The target was the lysozyme inhibitor LprI N-terminal domain-containing protein from Pantoea alhagi.

Target sequence: MYKKWIVLLLLGVAGVMAWRYITHVDPDDQDYYSAILCGVVGKQNDNYAASMRNIIEGSNNEYALQRIRFNRIAAERAINAWETLPDAEKSTLAQDTNACQHALTALVVNP

Starting minibinder sequence: PIIRRFKRRLERAYENLQEQYEEVSQFPRTRKTLEHLVMIEEYMENIRILMRIVDRLEKELEERGEYREIILELQ

Predicted complex (target, then binder):
């Protein structure tokens, strides 16, 4: 009886550890993706994720020895944070990329 | 021919990297935006090295072409 409960507990702990590992975004990545998004929101574009991907992976070329990979989780967190902002605040932050980056990073950490 | 086509591809890649460098340099400075700039600089240096090699090869082929032309005229 209790052997089955021990197995379920171990599976639960393993599941939680795997989830934390898979969903963990390096704080440096959060700052980076916030910075990139803040550079994109001031421009006319319909798709922030695609614009961010183009900037991040656009330096990759056939002559590159190392390549930057797009972190979709980090990008979506930054975009979701941006979309929670009132339109008036969006207009203000689009004009000040440093303030924008700090605001988006804070929102991603404390949703 | 092939060398000239390759040289044009290198030039386009270099110009694209210059544009990206300027774009990324205007983003807020974070550890990773600075690392991105360093990586772009490394890619540009790699292309500069390739351009020097291509220029040397092109010069050697031109010299060989001049040599062949002289020989053909002597025949």
């Amino acid at each position: 009886m209790y052997k089955k409960w021990i197995v379920l507990l171990l599976l639960g702990v393993a599941g939680v550890m795997a989830w934390r590992y898979i969903t963990h975004v390096d704080p440096d990545d959060q700052d980076y993706y916030s910075a990139i998004l803040c550079g994109v929101v001031g421009k006319q574009n319909d798709n922030y994720a695609a614009s961010m991907r183009n900037i991040i992976e656009g330096s990759n070329n056939e002559y590159a020895l190392q390549r930057i990979r797009f972190n979709r989780i980090a990008a979506e967190r930054a975009i979701n944070a941006w979309e929670t902002l009132p339109d008036a605040e969006k207009s203000t932050l689009a004009q000040d990329t440093n303030a924008c980056q700090h605001a988006l990073t804070a929102l991603v950490v404390n949703p | 021919p092939i060398i000239r086509r390759f040289k044009r591809r290198l030039e386009r890649a270099y110009e694209n990297l210059q544009e990206q460098y300027e774009e990324v340099s205007q983003f807020p400075r974070t550890r990773k935006t600075l690392e991105h700039l360093v990586m772009i600089e490394e890619y540009m240096e790699n292309i500069r090295i390739l351009m020097r090699i291509v220029d040397r090869l092109e010069k050697e082929l031109e010299e060989r072409g001049e040599y062949r032309e002289i020989i053909l005229e002597l025949q």

All structures and effects on binding were computed by a structure prediction model, and none was measured.

## Candidate 1: N16S

Binder N16, in helix 1, only grazed target G58. When N16S was examined, the prediction was essentially unchanged binding, and the starting design remained the running best. Serine made no stable target contact, suggesting that the original one had contributed little.

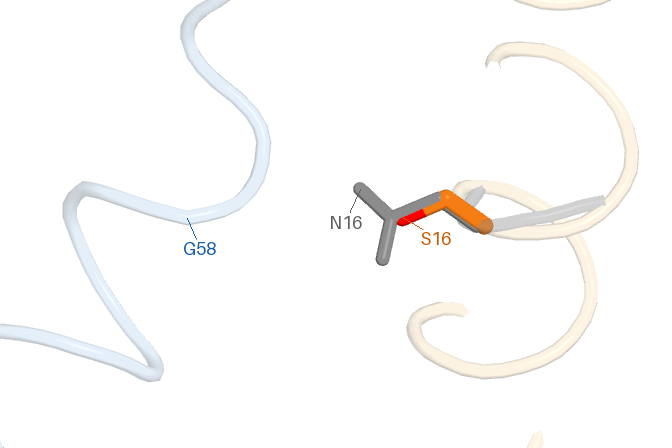
N16S beside target G58, with the old side chain gray, the new one orange and target residues blue, as in all close-ups. Dashes in these pictures mark polar contacts in a single prediction; the text goes by what most predictions agree on, which may be fewer bonds.

## Candidate 2: Y43N

Binder Y43, in helix 2, lay against target A64 and hydrogen-bonded to the backbone of target Q66. Y43N was predicted to bind more tightly and became the running best. Asparagine kept the A64 contact without the hydrogen bond, while binder E42 gained a hydrogen bond to target Q66 and binder N46 reached target L65. The smaller side chain may have let the helix settle against this loop.

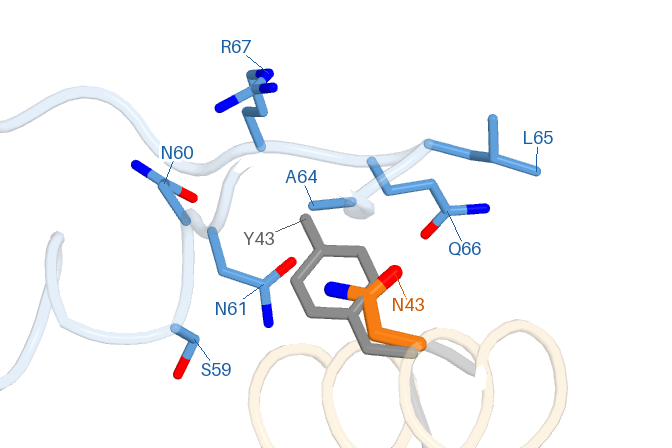
Y43N near target N61, A64, L65 and Q66.

## Candidate 3: R31K/K32R/N43D

In helix 2, binder R31 and K32 formed salt bridges with target D28 and D29, respectively, and N43 touched target A64. R31K/K32R/N43D weakened predicted affinity and was discarded. Both salt bridges survived, R32 added another to target D26, and D43 hydrogen-bonded to the target L65 backbone. K31 lost its packing against target D28, but the contacts did not single out a cause.

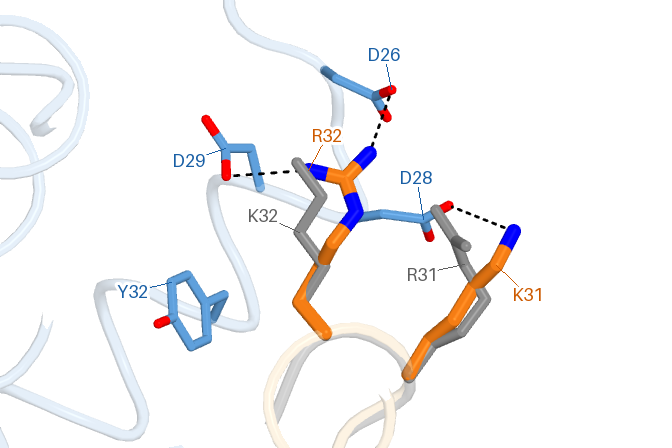
R31K and K32R facing target D26, D28, D29 and Y32.

## Candidate 4: F27M

Binder F27, in the loop between helices 1 and 2, rested on target I36, G39 and I55. The F27M variant showed about the same modelled binding and was not adopted. Methionine reached the same residues, so this hydrophobic patch apparently did not require an aromatic ring.

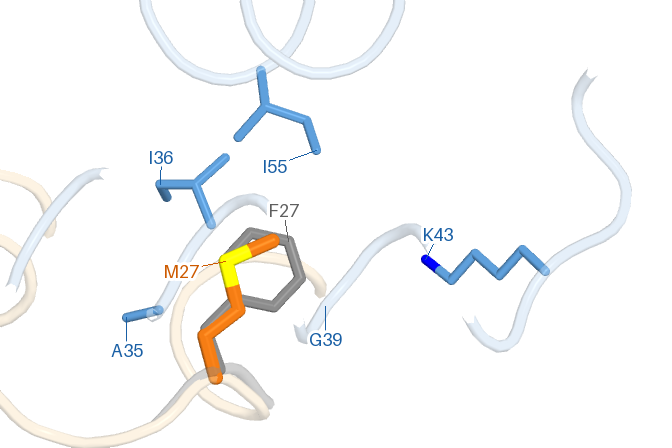
F27M against target I36, G39 and I55.

## Candidate 5: E23W/F27M/I47L

Binder E23, in helix 1, touched target I55, F27 covered the patch just described, and I47, in helix 2, met target Y63. E23W/F27M/I47L was expected to lower affinity and was set aside. W23 and L47 kept their predecessors' partners, but M27 lost target G39. Since F27M alone had been neutral, the other mutations or the combination were probably responsible.

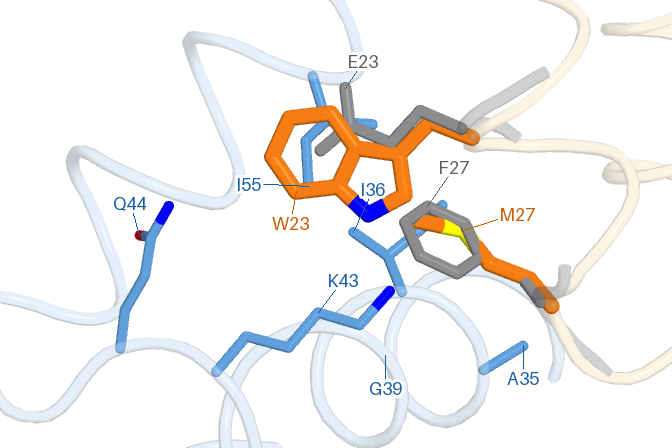
E23W and F27M near target I36, G39 and I55.

## Candidate 6: F27W/T30S/N46Y

In the binder's loop, F27 lay on the hydrophobic patch and T30 touched target D31 and Q101, while N46, in helix 2, met target L65. For F27W/T30S/N46Y, the model expected binding to fall sharply, and the candidate was dropped. It could not be placed confidently on the target. Crowding by the larger aromatic side chains was a possible, untested explanation.

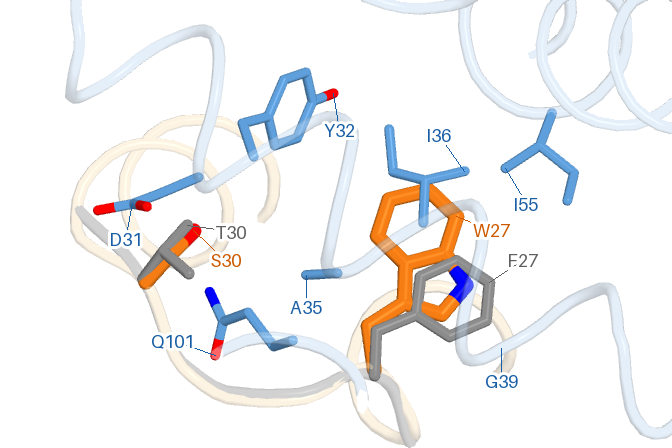
F27W and T30S with target D31, I36, I55 and Q101.

## Candidate 7: E42Q/I47M

In helix 2, binder E42 hydrogen-bonded to target Q66 and I47 contacted target Y63. Examination of E42Q/I47M predicted no clear effect on binding, so the running best stood. Both contacts persisted, consistent with a hydrogen bond that needed no charge and a ring that accepted different hydrophobic partners.

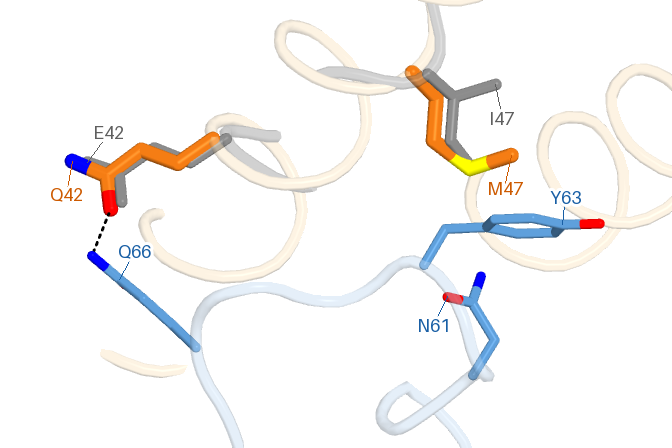
E42Q and I47M near target Q66 and Y63.

## Candidate 8: Q20N

Binder Q20, in helix 1, lay against target G58 and S59, hydrogen-bonding to the backbone of both and to the S59 side chain. Q20N gave a tighter predicted binder and replaced the running best. Asparagine bonded to the backbone of target I55 and S59 and still touched G58, although binder H36 lost its hydrogen bond to target S59. The shorter amide perhaps fitted this backbone better, making geometry more important than the number of bonds.

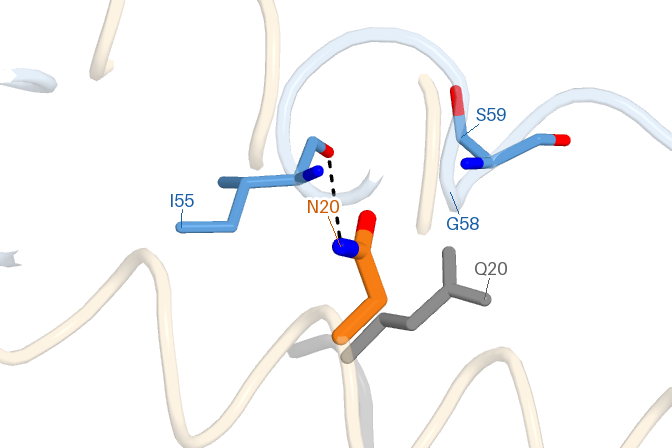
Q20N beside target I55, G58 and S59.

## Candidate 9: R9K/F27M

Binder R9, in helix 1, formed a salt bridge with target E62, and F27 still covered target I36, G39 and I55. R9K/F27M improved predicted affinity, and both mutations were carried forward. The new residues kept those contacts, while binder E23 lost target K43 and I55, and binder F6 lost target Y63. The contacts did not explain the gain. F27M had been neutral in an earlier background, which hinted at R9K without isolating it.

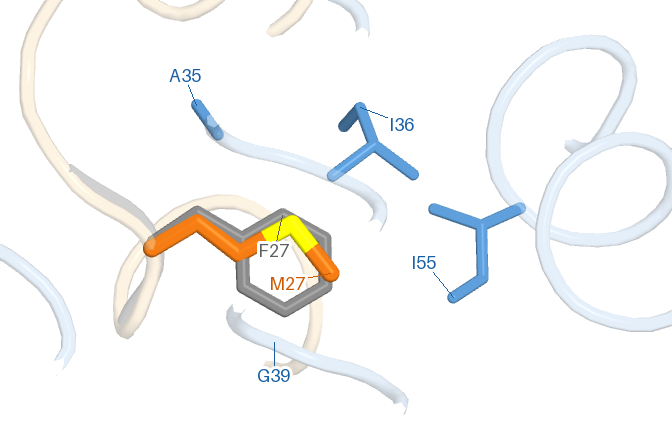
F27M on target A35, I36, G39 and I55.

## Candidate 10: L17I/R31V/T33Y

Binder L17, in helix 1, touched target S59, while in helix 2 R31 paired with target D28 and T33 sat against target Y32. The L17I/R31V/T33Y variant showed far poorer modelled binding and was rejected. I17 kept its contact, V31 touched target D28 without a salt bridge, and Y33 scarcely reached target Y32. The lost charge and the added bulk were both plausible causes.

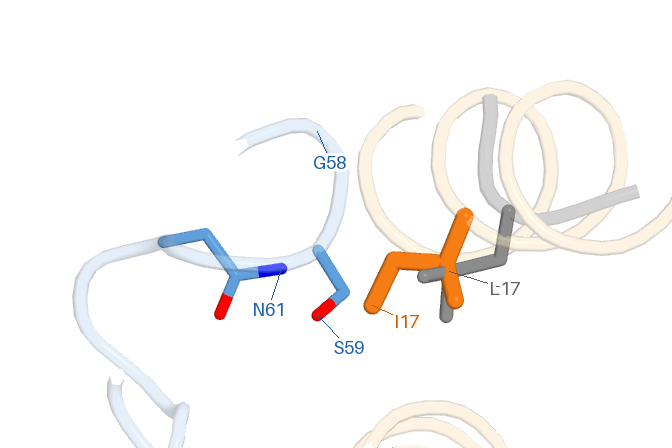
L17I near target G58, S59 and N61.

## Candidate 11: N43D

By this stage, binder N43 hydrogen-bonded to target N61 and the S59 backbone, besides touching A64. N43D was expected to lower affinity and was not retained. Aspartate bonded to the target L65 backbone instead, and binder K9, I47 and L50 lost their contacts with target E62 and Y63. Unlike asparagine, aspartate has no side-chain hydrogen-bond donor, which probably mattered here and may have contributed in candidate 3.

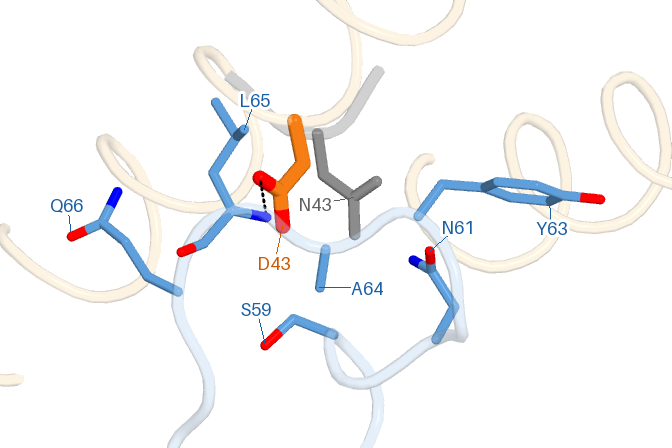
N43D among target S59, N61, A64 and L65.

## Candidate 12: L17G

Binder L17 rested against target S59. For L17G, the model expected binding to fall, and leucine was kept. Glycine made no lasting contact, and binder K9, N43 and N46 lost polar interactions with target E62, N61 and Y63, respectively. Removing the side chain probably cost packing, and glycine may also have loosened helix 1.

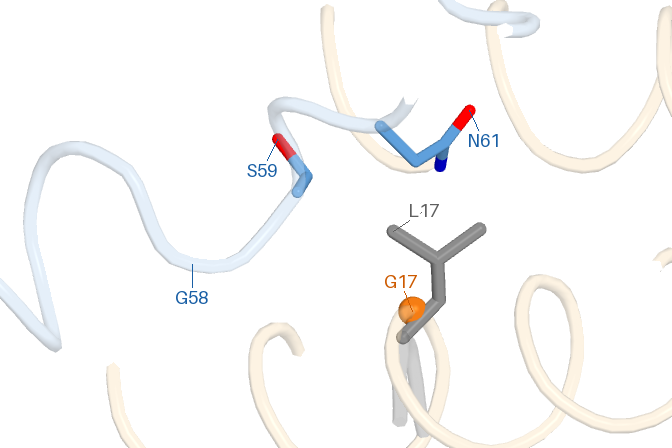
L17G opposite target G58, S59 and N61.

## Candidate 13: H36S

Binder H36, in helix 2, hydrogen-bonded to target Y32 and nestled against target I56 and I68. When H36S was assessed, the prediction was greatly reduced binding, so histidine stayed. Serine only brushed target Y32, and binder M39 lost target Q66 and R67. Histidine had apparently supplied both a polar partner and a flat packing surface, which serine was too short to replace.

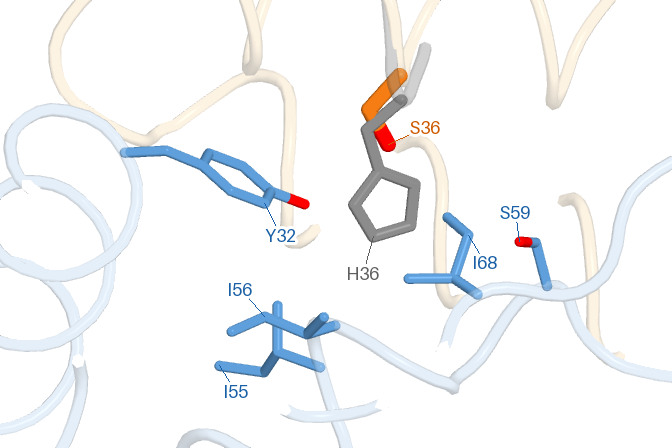
H36S with target Y32, I56 and I68.

## Candidate 14: F6E

Binder F6, in helix 1, made only glancing contact with target Y63. F6E was predicted to bind about as tightly as the running best and was not taken up. Glutamate lay near the like charge of target E62 without evident cost, perhaps because the position was peripheral.

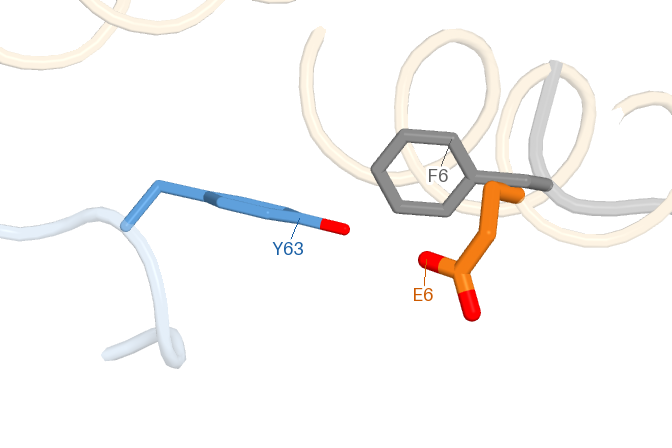
F6E near target Y63.

## Candidate 15: T33W

Binder T33 sat against target Y32. T33W severely weakened predicted affinity and was discarded. Tryptophan still touched target Y32, but binder T30 lost target D31, and the more distant binder K9 and N43 lost their bonds to target E62 and N61. The large ring probably shifted the binder, a reading consistent with candidate 10, which carried tyrosine here.

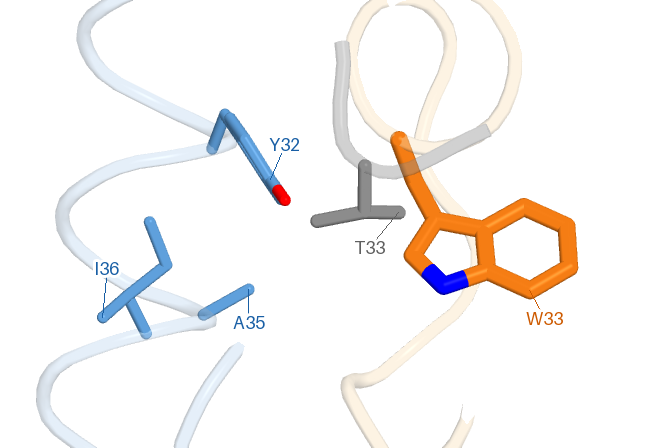
T33W beside target Y32, A35 and I36.

## Candidate 16: P1S/E35K/L50K

Neither binder P1, at the N-terminus, nor E35, in helix 2, had a stable target contact, whereas L50, in the same helix, touched target Y63. The P1S/E35K/L50K variant showed better modelled binding and became the running best. S1 remained free of the target, K35 grazed target Q66, and K50 lay against target Y63. Added positive charge may have suited the acidic residues of the site, but no mutation could be credited individually.

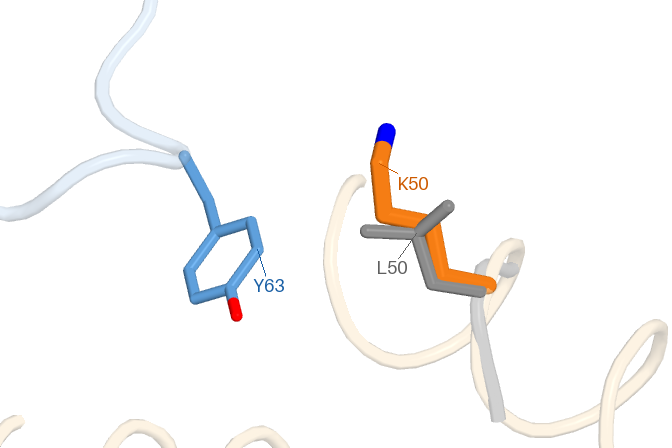
L50K against target Y63.

## Candidate 17: I47V

Binder I47 contacted target Y63. I47V was expected to leave affinity roughly intact, and isoleucine was retained. Valine still reached the ring, so the extra carbon of isoleucine appeared dispensable.

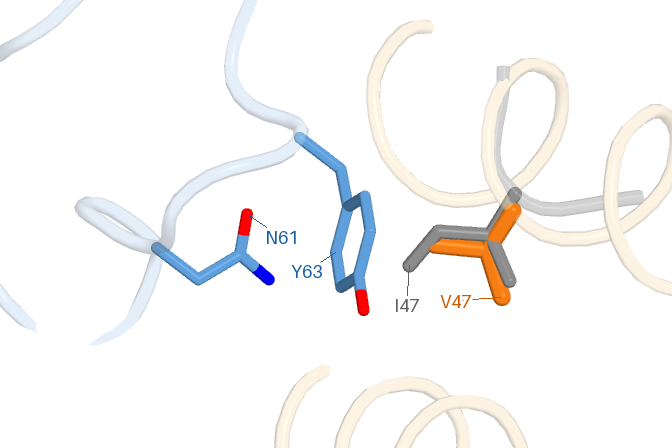
I47V near target N61 and Y63.

## Candidate 18: K9Y/P28L/K32M

Binder K9 paired with target E62, and P28, in the loop, fitted against target A35, T97, N98 and Q101. Binder K32 lay along target D28, D29 and Y32, forming a salt bridge with D29. For K9Y/P28L/K32M, the model expected binding to fall steeply, and the running best was kept. Y9 touched target Y63 instead, L28 retained only target Q101, and M32 only target Y32. The lost salt bridges and proline packing could each have contributed.

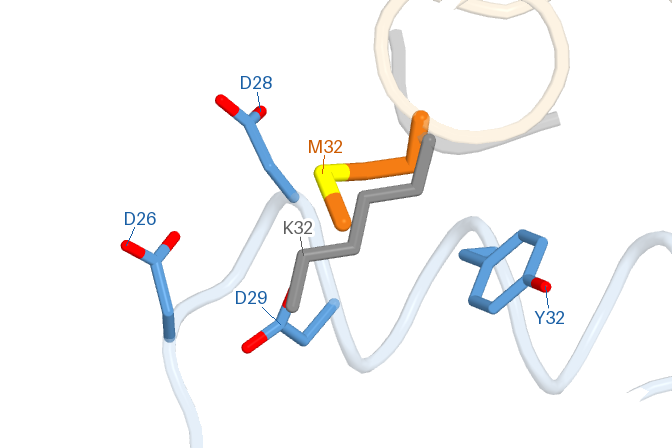
K32M facing target D26, D28, D29 and Y32.

## The final design

Candidate 16 was the best overall, with a confidently modelled interface and far stronger predicted binding than the starting design. It carried P1S/R9K/Q20N/F27M/E35K/Y43N/L50K.

Final sequence: SIIRRFKRKLERAYENLQENYEEVSQMPRTRKTLKHLVMIEENMENIRIKMRIVDRLEKELEERGEYREIILELQ

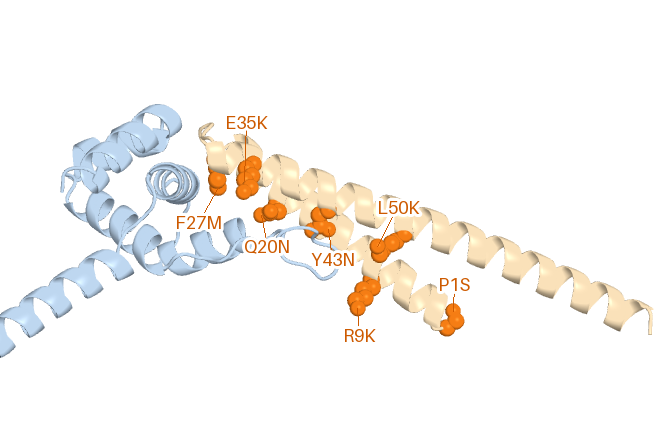
The final complex, with the target pale blue, the binder pale orange and side chains that differ from the start as orange spheres.

## What the target wants from a binder

The predictions favored histidine at binder position 36, between target Y32, I56 and I68, and a small residue such as threonine at 33. They favored asparagine at 20 and 43, where short, neutral amides bonded to the target around S59, and a packing side chain such as leucine at 17.

The favored designs also kept positive charges at binder positions 9, 31 and 32, opposite target E62, D28 and D29, and proline at 28, although these were changed only in combinations. Phenylalanine or methionine at 27 covered target I36 and I55, while isoleucine, valine or methionine at 47 met target Y63. Binder positions 6 and 16 tolerated the changes tried.

The clearest choices to avoid, according to the predictions, were a bulky aromatic residue at 33, serine at 36, glycine at 17 and aspartate at 43.